The binder, an antibody Fv, covered a surface of helix and strand on the PadR N-terminal domain-containing transcription regulator from Robinsoniella. Aromatic and aliphatic side chains lay across this surface, interspersed with charged ones. Everything said here about binding, structures and outcomes alike, was computed rather than measured.

Target sequence: MNDVLENKLKRVILDIKVLHILMERPYYEDELLQEVKNDSRIFASLKEGMFYARLCGLHDQEYIFCQLEFNKSKSRLLKMYSITETGKLQLNKCKKMWEFVTEEMSVILDREA

Starting design: VH: QVQLQESGPGLVKPSETLSLTCTVSGFVSEFDLWHWVRQAPGKGLEWLGVIPNIGSPAYNTPFTSRLTISVDTSKNQFSLKLSSVTAADTAVYYCARNQESYFDHWGQGTLVTVSS VL: EIVLTQSPDFQSVTPKEKVTITCRASQSVWFFLHWYQQKPDQSPKLLIKHANTLESGIPSRFSGSGSGTDFTLTINSLEAEDAATYYCQQMHDLPFTFGQGTKLEIK

The two are predicted to dock like this:
Amino acid sequence: MNDVLENKLKRVILDIKVLHILMERPYYEDELLQEVKNDSRIFASLKEGMFYARLCGLHDQEYIFCQLEFNKSKSRLLKMYSITETGKLQLNKCKKMWEFVTEEMSVILDREA
Amino acid sequence: QVQLQESGPGLVKPSETLSLTCTVSGFVSEFDLWHWVRQAPGKGLEWLGVIPNIGSPAYNTPFTSRLTISVDTSKNQFSLKLSSVTAADTAVYYCARNQESYFDHWGQGTLVTVSS
Amino acid sequence: EIVLTQSPDFQSVTPKEKVTITCRASQSVWFFLHWYQQKPDQSPKLLIKHANTLESGIPSRFSGSGSGTDFTLTINSLEAEDAATYYCQQMHDLPFTFGQGTKLEIK
């Protein structure tokens, strides 16, 4: 059983997916959670606790920021997340590292390559 | 750099309307939220309400019937009107800004005394 | 409405000592918890944002910790200028609320 490794990979993948989604546009919190889970085998059963823990981590690193918005039609406070310039740079680093790791893992797991 | 300054009468009679203006200098963005907070003498901070640059205000529940917050973007000002005041409304009134989810700028505060 | 309860209400403290102030929320506020310092006859000043992030220009002897419902402001090696009232604030949900305050005096 590899629960520790799986959780570490999920945290990394979730961070990358959040930054990737926010690269397109800002998202409201509920909207972002839904988009993370959408078409995802890994995150279909994602617990809200892990989602918010990763948002907090990305926010602490200043890769994302949260703006409060007041929605008068629903009389609700909305939380809108956006990627920062530092977050965009981090996403680019993550994409390059993922490409490198993917290539290296193919070599490691396929010794004939 | 954003700066906030409250202004208005320091003395208001009971049953009348308290009226204050916060003048904003510096850059103003579409995401700024503008708040009023008050502090009765010797007491804690009480949030009154918020207004975006464009849109409707939201008020703390006890004030929904007496409080009006408005913005005049041509003057870089937002205002507070509190009707039917009593001695319980005597306080220092602060304006404040949040751009993210915390107040990063506060005005100096202005004391308003409600007394006959 | 989210109620924030600070402890203690008041503390008299010797310089150079460590001070701990707590803030407990009646329901989870995640990381939307902030700390302000207010000196007599002054506006509040932001110390710590998002539970644990020190505001620019604030001395490193201040720190914050916690998440969800239980939060702590710590002042390591208190200085005379730290005599003030400290407030926690949540901006997770409307209405936004403050704790009742903690007044620190220097012995």

Numbering is sequential along each chain. Binder residues are marked VH or VL, and unmarked residues belong to the target.

At the start, VL Trp30, VL Phe31 and VL His50 lay against the helical face formed by Tyr52, Cys56 and His59. On the strands, VH Leu33, VH Ser101, VL Met91 and VL Phe96 surrounded Leu68, while VL Leu94 and VL Phe96 met Leu77. VL Phe32 rested on Cys66 and Lys79, and VL His92 hydrogen-bonded to Lys79.

## Trial 1

With VH L33R + VH S101D + VL H50G + VL D93E, predicted affinity fell below that of the starting design. The variant could not be placed reliably, so its contacts were unknown. Charges had replaced VH Leu33 and VH Ser101 beside the hydrophobic Leu68, and glycine had removed the ring that met His59. Either could have been costly, though neither was isolated. VL Asp93 had made no consistent contact.

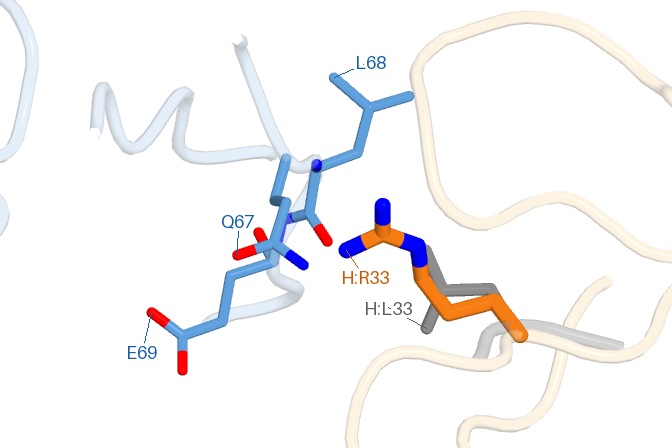
VH L33R overlaid on the earlier pose, with the old side chain in gray, the new one in orange, and target Gln67, Leu68 and Glu69 in blue. Here and below, any dashes link polar atoms that lie close in one sampled model; only those that persist from model to model count as bonds in the text.

## Trial 2

Predicted affinity fell when the starting design received VH F31R + VH P57A + VH A58K + VL D93S. VH Phe31 had only grazed Gln67, and the other positions had no steady partner. With little contact to lose and no dependable model of the new complex, the decline went unexplained.

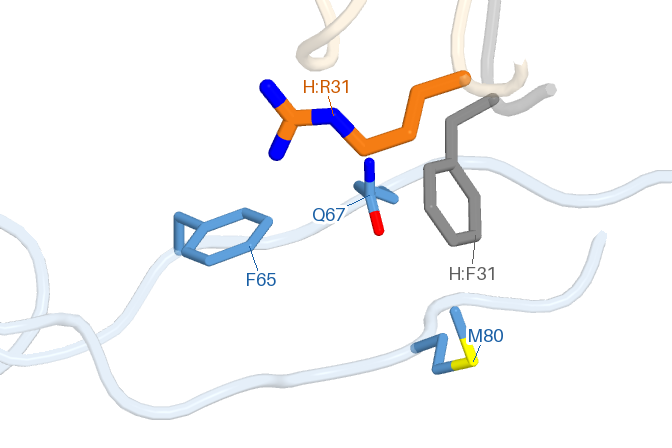
VH F31R overlaid on the earlier pose, near target Phe65, Gln67 and Met80.

## Trial 3

VH L33Y + VL F32M + VL N52L + VL F96H came next, and predicted affinity fell relative to the start. The binding pose became uncertain. VH Leu33 and VL Phe96 had both touched Leu68, so their more polar replacements may have suited that patch poorly. The set also replaced the ring against Cys66 and Lys79 and an asparagine that skimmed Asp60.

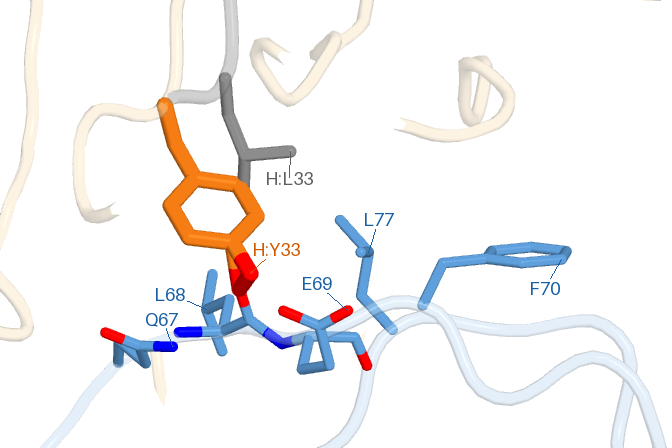
VH L33Y with target Gln67, Leu68, Glu69, Phe70 and Leu77.

## Trial 4

The single change VL F32Y made predicted affinity fall, leaving the starting design as the running best. This CDR-L1 phenylalanine had packed against Cys66 and Lys79. Tyrosine adds only a hydroxyl, and there may have been no room for it at the ring's tip, but the variant yielded no trustworthy pose to confirm this.

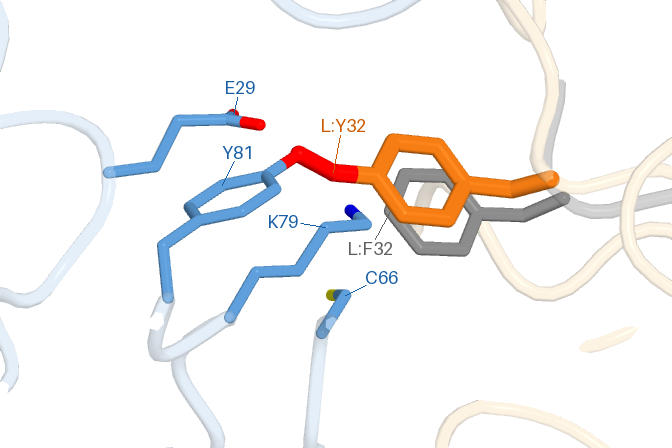
VL F32Y among target Glu29, Cys66, Lys79 and Tyr81.

## Trial 5

With VH F31K, predicted affinity rose, and the variant became the running best. Where phenylalanine had brushed Gln67, the CDR-H1 lysine lay along Glu69 and formed a salt bridge with it. A long, positive side chain probably made better use of this acidic neighbour.

Elsewhere, VH Leu33 and VH Val50 gained packing on Leu77, and VH Ser56 on Phe70. VH Ser101 lost its packing on Leu68, and VL His92 gave up its side-chain hydrogen bond to Lys79.

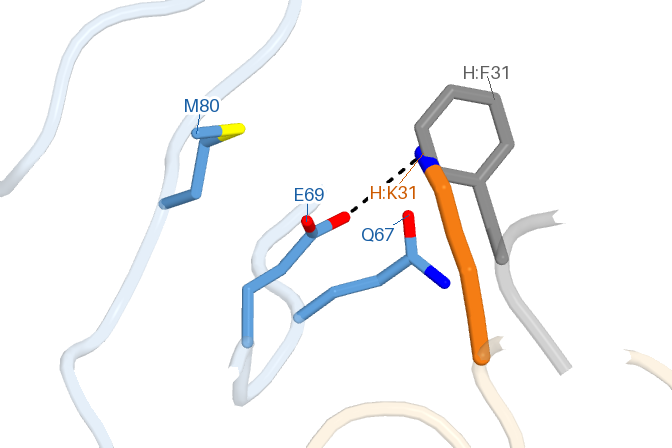
VH F31K beside target Gln67, Glu69 and Met80.

## Trial 6

Adding VL N52K made predicted affinity rise, and it was carried forward with VH F31K. In the running best, this CDR-L2 asparagine had hydrogen-bonded to Asp60, whereas the lysine held no steady contact in this model. The contacts therefore did not explain the gain, although attraction between the new positive charge and Asp60 was plausible.

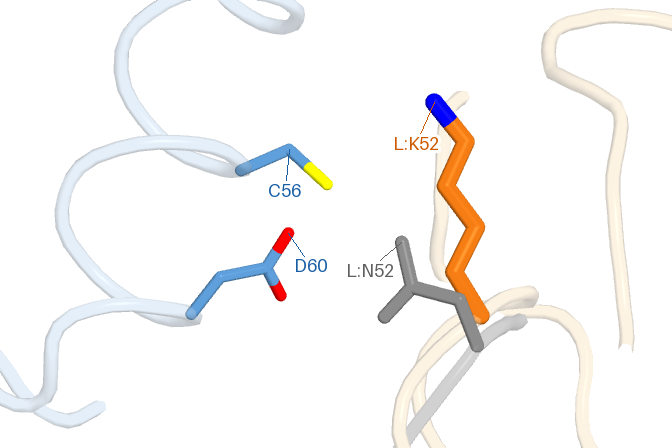
VL N52K near target Cys56 and Asp60.

## Trial 7

VH G55K brought a large fall in predicted affinity and was dropped. The CDR-H2 glycine had scarcely reached Phe70, and the lysine packed against it, so the loss came despite added contact. Glycine allows backbone angles that other residues resist, and the loop may have needed that freedom.

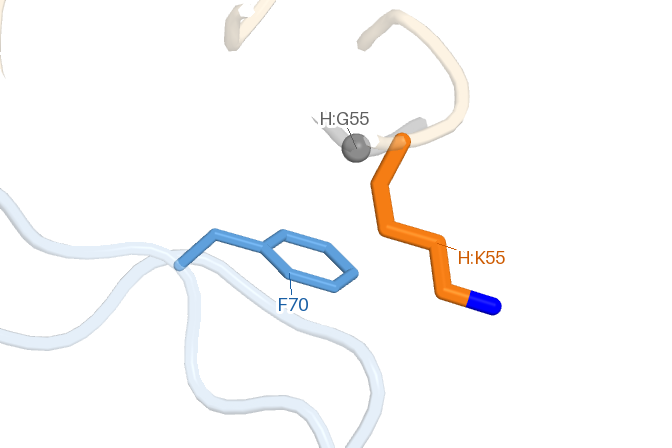
VH G55K beside target Phe70.

## Trial 8

After VH I54D, predicted affinity was about the same, and the change was not kept. The CDR-H2 isoleucine had lightly touched Phe70. Aspartate instead packed against Lys72 and made a salt bridge to it, while VL Leu94 gained contact with Leu77. An ion pair must repay the cost of taking its charges away from water, and this one may only have broken even.

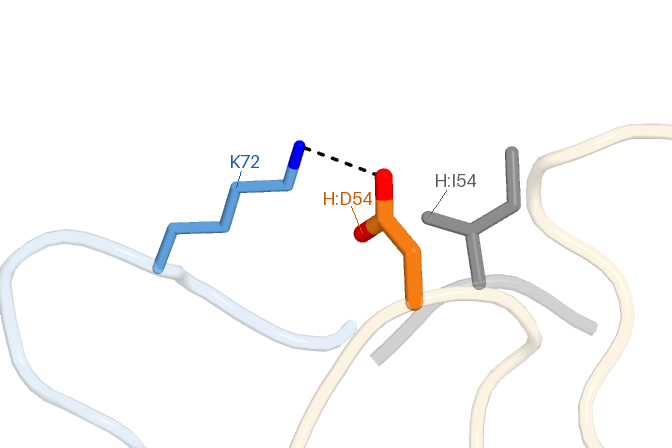
VH I54D with target Lys72.

## Trial 9

The combination VH P52N + VH I54D + VH P57T + VH S101T produced a rise in predicted affinity, and the whole set entered the running best. In CDR-H3, VH Ser101 had only grazed Cys66, but threonine, with its extra methyl group, packed on both Cys66 and Leu68. In CDR-H2, VH Asn52 kept the proline's contact with Phe70, VH Asp54 formed a salt bridge with Lys74, and VH Thr57 came just within reach of Phe70.

VH Leu33 and VH Ala58 also closed onto Phe70. VL Phe96 gained Leu77 as VH Leu33 left it, and VH Lys31 lost its packing on Glu69. Replacing the prolines may have let the loop settle around Phe70, and VH Thr101 may have filled space over the strand, but no single change could be credited.

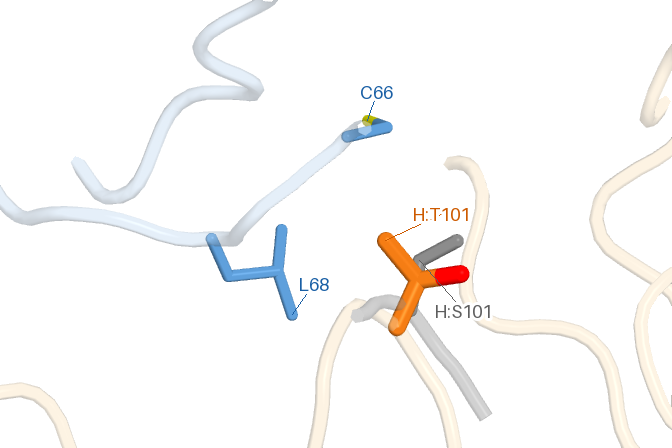
VH S101T next to target Cys66 and Leu68.

## Trial 10

Predicted affinity fell with VH S56F + VH E100M + VL W30Y + VL F31R, and the running best stood. VL Tyr30 kept Tyr52 but lacked the tryptophan's reach to Glu48 and Gly49. VL Arg31 kept Cys56 and paired with Asp60, giving up Leu55 and His59. VH Met100 added Gln67 to its Phe65 contact but lost the backbone hydrogen bond with Leu68, and VH Phe56 stayed on Phe70. Thinner coverage of the helix may have outweighed the new salt bridge.

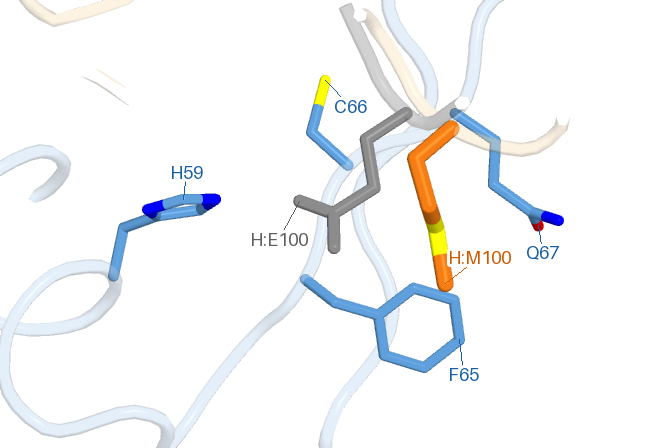
VH E100M with target His59, Phe65, Cys66 and Gln67.

## Trial 11

VH N52I + VH N98T + VH E100M + VL W30Q left predicted affinity roughly level and was set aside. VH Ile52 still met Phe70, and VH Thr98 still only skimmed Leu68. VH Met100 packed on Phe65 and Gln67 with the backbone bond to Leu68 intact, so methionine itself did not preclude that bond. VL Gln30 retained only Tyr52. Nearby gains and losses, such as VL Met91 replacing VL Phe96 on Leu68, may have offset one another.

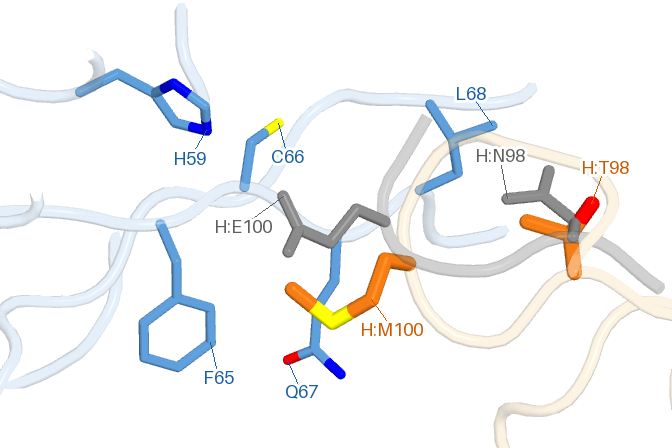
VH E100M + VH N98T with target His59, Phe65, Cys66, Gln67 and Leu68.

## Trial 12

On its own, VL F32M hardly moved predicted affinity and was not adopted. Methionine held Lys79 but released Cys66, which VL Phe31 picked up while losing Leu55. VL Trp30 slipped off Glu48 and Gly49, and VH Val50 gained Phe70. The neighbouring ring appeared able to cover for the missing one.

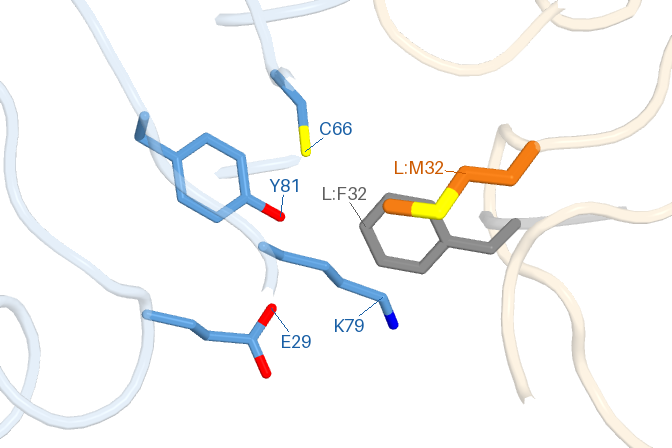
VL F32M among target Glu29, Cys66, Lys79 and Tyr81.

## Trial 13

When VH V50F was introduced, predicted affinity fell, so valine stayed. It had sat at the fringe of Phe70 and Leu77. The larger ring packed on Phe70, but VH Leu33 lost Leu68 and Phe70, and VH Asn52 also lost Phe70. The bulk probably displaced useful neighbours, and new contacts elsewhere with Lys72, Cys56 and Leu68 did not compensate.

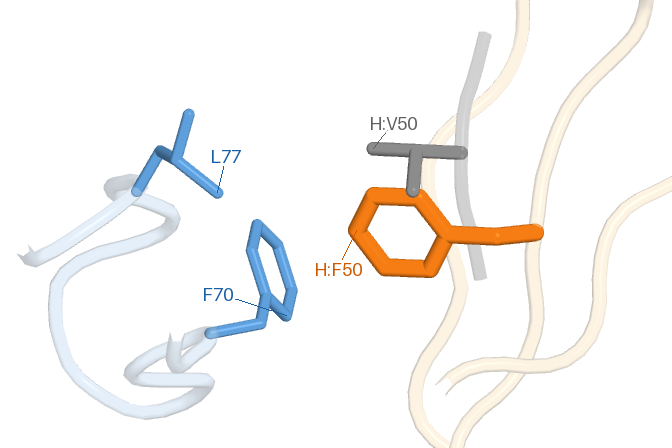
VH V50F beside target Phe70 and Leu77.

## Trial 14

With VL F32L, predicted affinity held steady, and the running best was unchanged. Like methionine, leucine kept Lys79 and ceded Cys66 to VL Phe31. VH Thr101 lost Leu68, and VL Trp30 lost Glu48 and Gly49. Packing against Lys79 did not seem to require an aromatic ring.

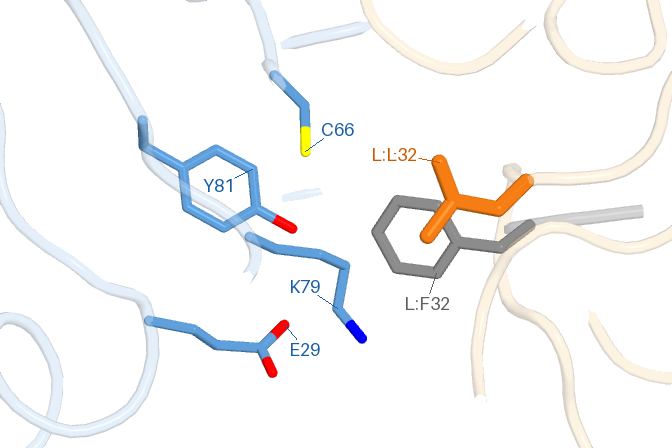
VL F32L with target Glu29, Cys66, Lys79 and Tyr81.

## Trial 15

VH N98Q + VL F32H + VL M91F + VL H92N made little difference to predicted affinity and was not retained. The longer VH Gln98 packed on Leu68, as did VL Phe91, which lost the methionine's backbone bond to Lys79. VL His32 stayed on Lys79 and traded Cys66 for a hydrogen bond to Tyr81. VL Asn92 kept the backbone bond to Lys79 and added a side-chain one. VH Glu100 gained Cys66 but lost its backbone bond with Leu68. These exchanges apparently balanced out.

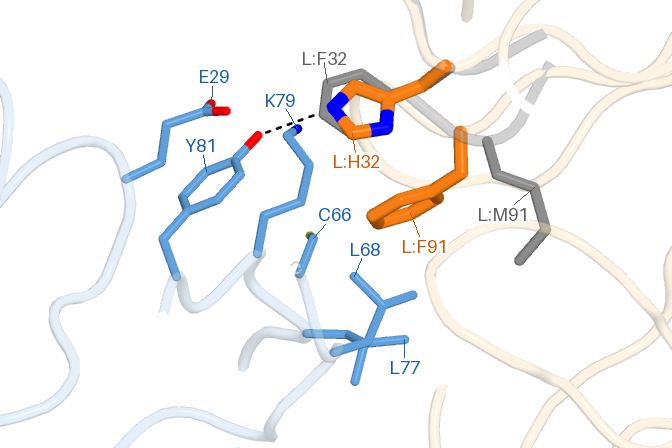
VL F32H + VL M91F with target Glu29, Cys66, Leu68, Leu77, Lys79 and Tyr81.

## Trial 16

VH T57W gave about the same predicted affinity as the running best, which kept its threonine. Despite its size, tryptophan made the same glancing contact with Phe70, suggesting that this CDR-H2 side chain pointed largely away from the target.

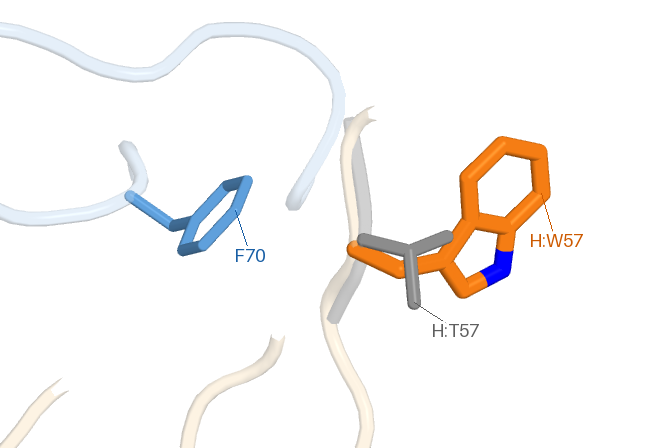
VH T57W near target Phe70.

## Trial 17

Following VL H92V, predicted affinity was essentially unchanged, and histidine remained. Both residues hydrogen-bonded to Lys79 through the CDR-L3 backbone, which probably explained why such different side chains were interchangeable.

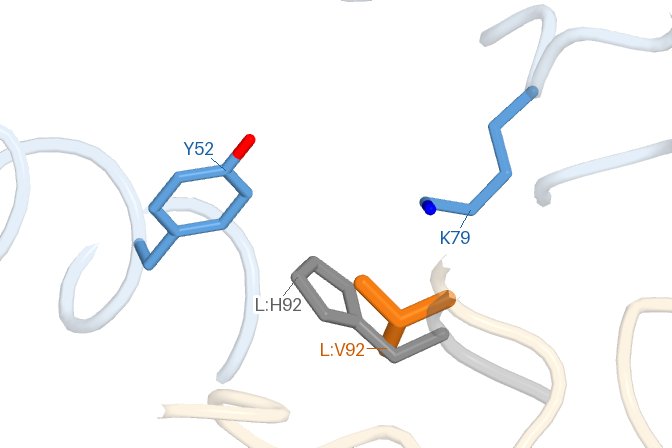
VL H92V with target Tyr52 and Lys79.

## Trial 18

For VH D54E + VH S56N + VH N98T + VL F31W, predicted affinity neither rose nor fell appreciably, and the running best stood. VH Glu54 preserved the salt bridge with Lys74, VH Asn56 touched Lys74 as well as Phe70, and VH Thr98 lost a faint contact with Leu68. VL Trp31 kept Leu55 and Cys56 while exchanging His59 for Tyr52. A backbone bond from VH Gln99 to Gln67 appeared as that from VH Glu100 to Leu68 disappeared. These mostly conservative changes seemed to preserve the chemistry of the interface.

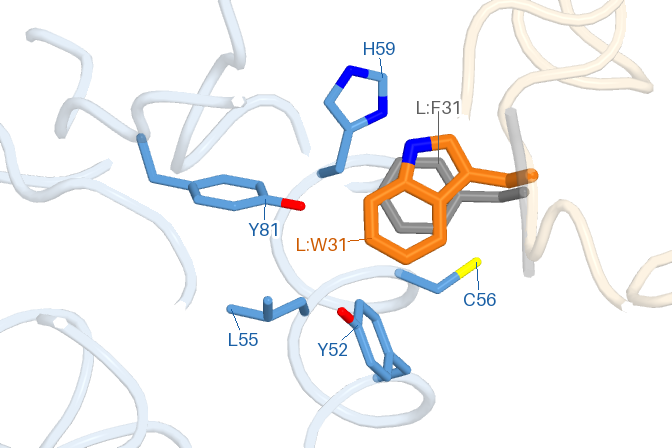
VL F31W with target Tyr52, Leu55, Cys56, His59 and Tyr81.

## The best design and what the target wants

The design from trial 9 ranked best overall, with predicted affinity far above the start and a confidently modelled interface. It carried VH F31K + VH P52N + VH I54D + VH P57T + VH S101T + VL N52K.

Final design: VH: QVQLQESGPGLVKPSETLSLTCTVSGFVSEKDLWHWVRQAPGKGLEWLGVINNDGSTAYNTPFTSRLTISVDTSKNQFSLKLSSVTAADTAVYYCARNQETYFDHWGQGTLVTVSS VL: EIVLTQSPDFQSVTPKEKVTITCRASQSVWFFLHWYQQKPDQSPKLLIKHAKTLESGIPSRFSGSGSGTDFTLTINSLEAEDAATYYCQQMHDLPFTFGQGTKLEIK

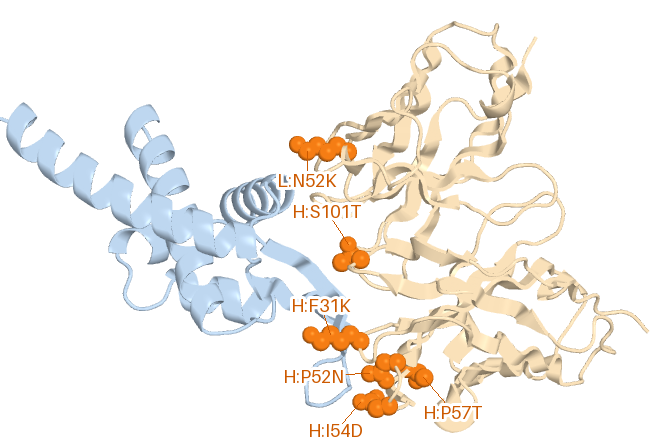
The final complex, with the target in pale blue, the binder in pale orange and the side chains that differ from the start as orange spheres.

On the strands, the predictions favored close, largely nonpolar packing. VH Leu33, VH Thr101 and VL Phe96 covered Leu68, VL Leu94 and VL Phe96 covered Leu77, and the compact VH Asn52, VH Ser56 and VH Ala58 gathered around Phe70. Backbone hydrogen bonds joined VH Glu100 to Leu68, and VL Met91 and VL His92 to Lys79. On the helix, the favored design placed the rings of VL Trp30, VL Phe31 and VL His50, although VL Gln30 and VL Trp31 were each tolerated within combinations.

At the edges, the predictions favored complementary charge. VH Lys31 near Glu69 and VL Lys52 near Asp60 each raised predicted affinity alone, and the latter formed a salt bridge in the final model. An acid at VH position 54 paired with a target lysine but brought no gain by itself. VL position 32 accepted leucine or methionine in the best design, and VH position 57 and VL position 92 also tolerated substitution.

The predictions argued against lysine in place of VH Gly55, a bulky ring at VH position 50 and, in the starting design, tyrosine at VL position 32. Less firmly, since the changes came in groups, they also disfavored burying charge beside Leu68 and thinning the aromatic cover on the helix.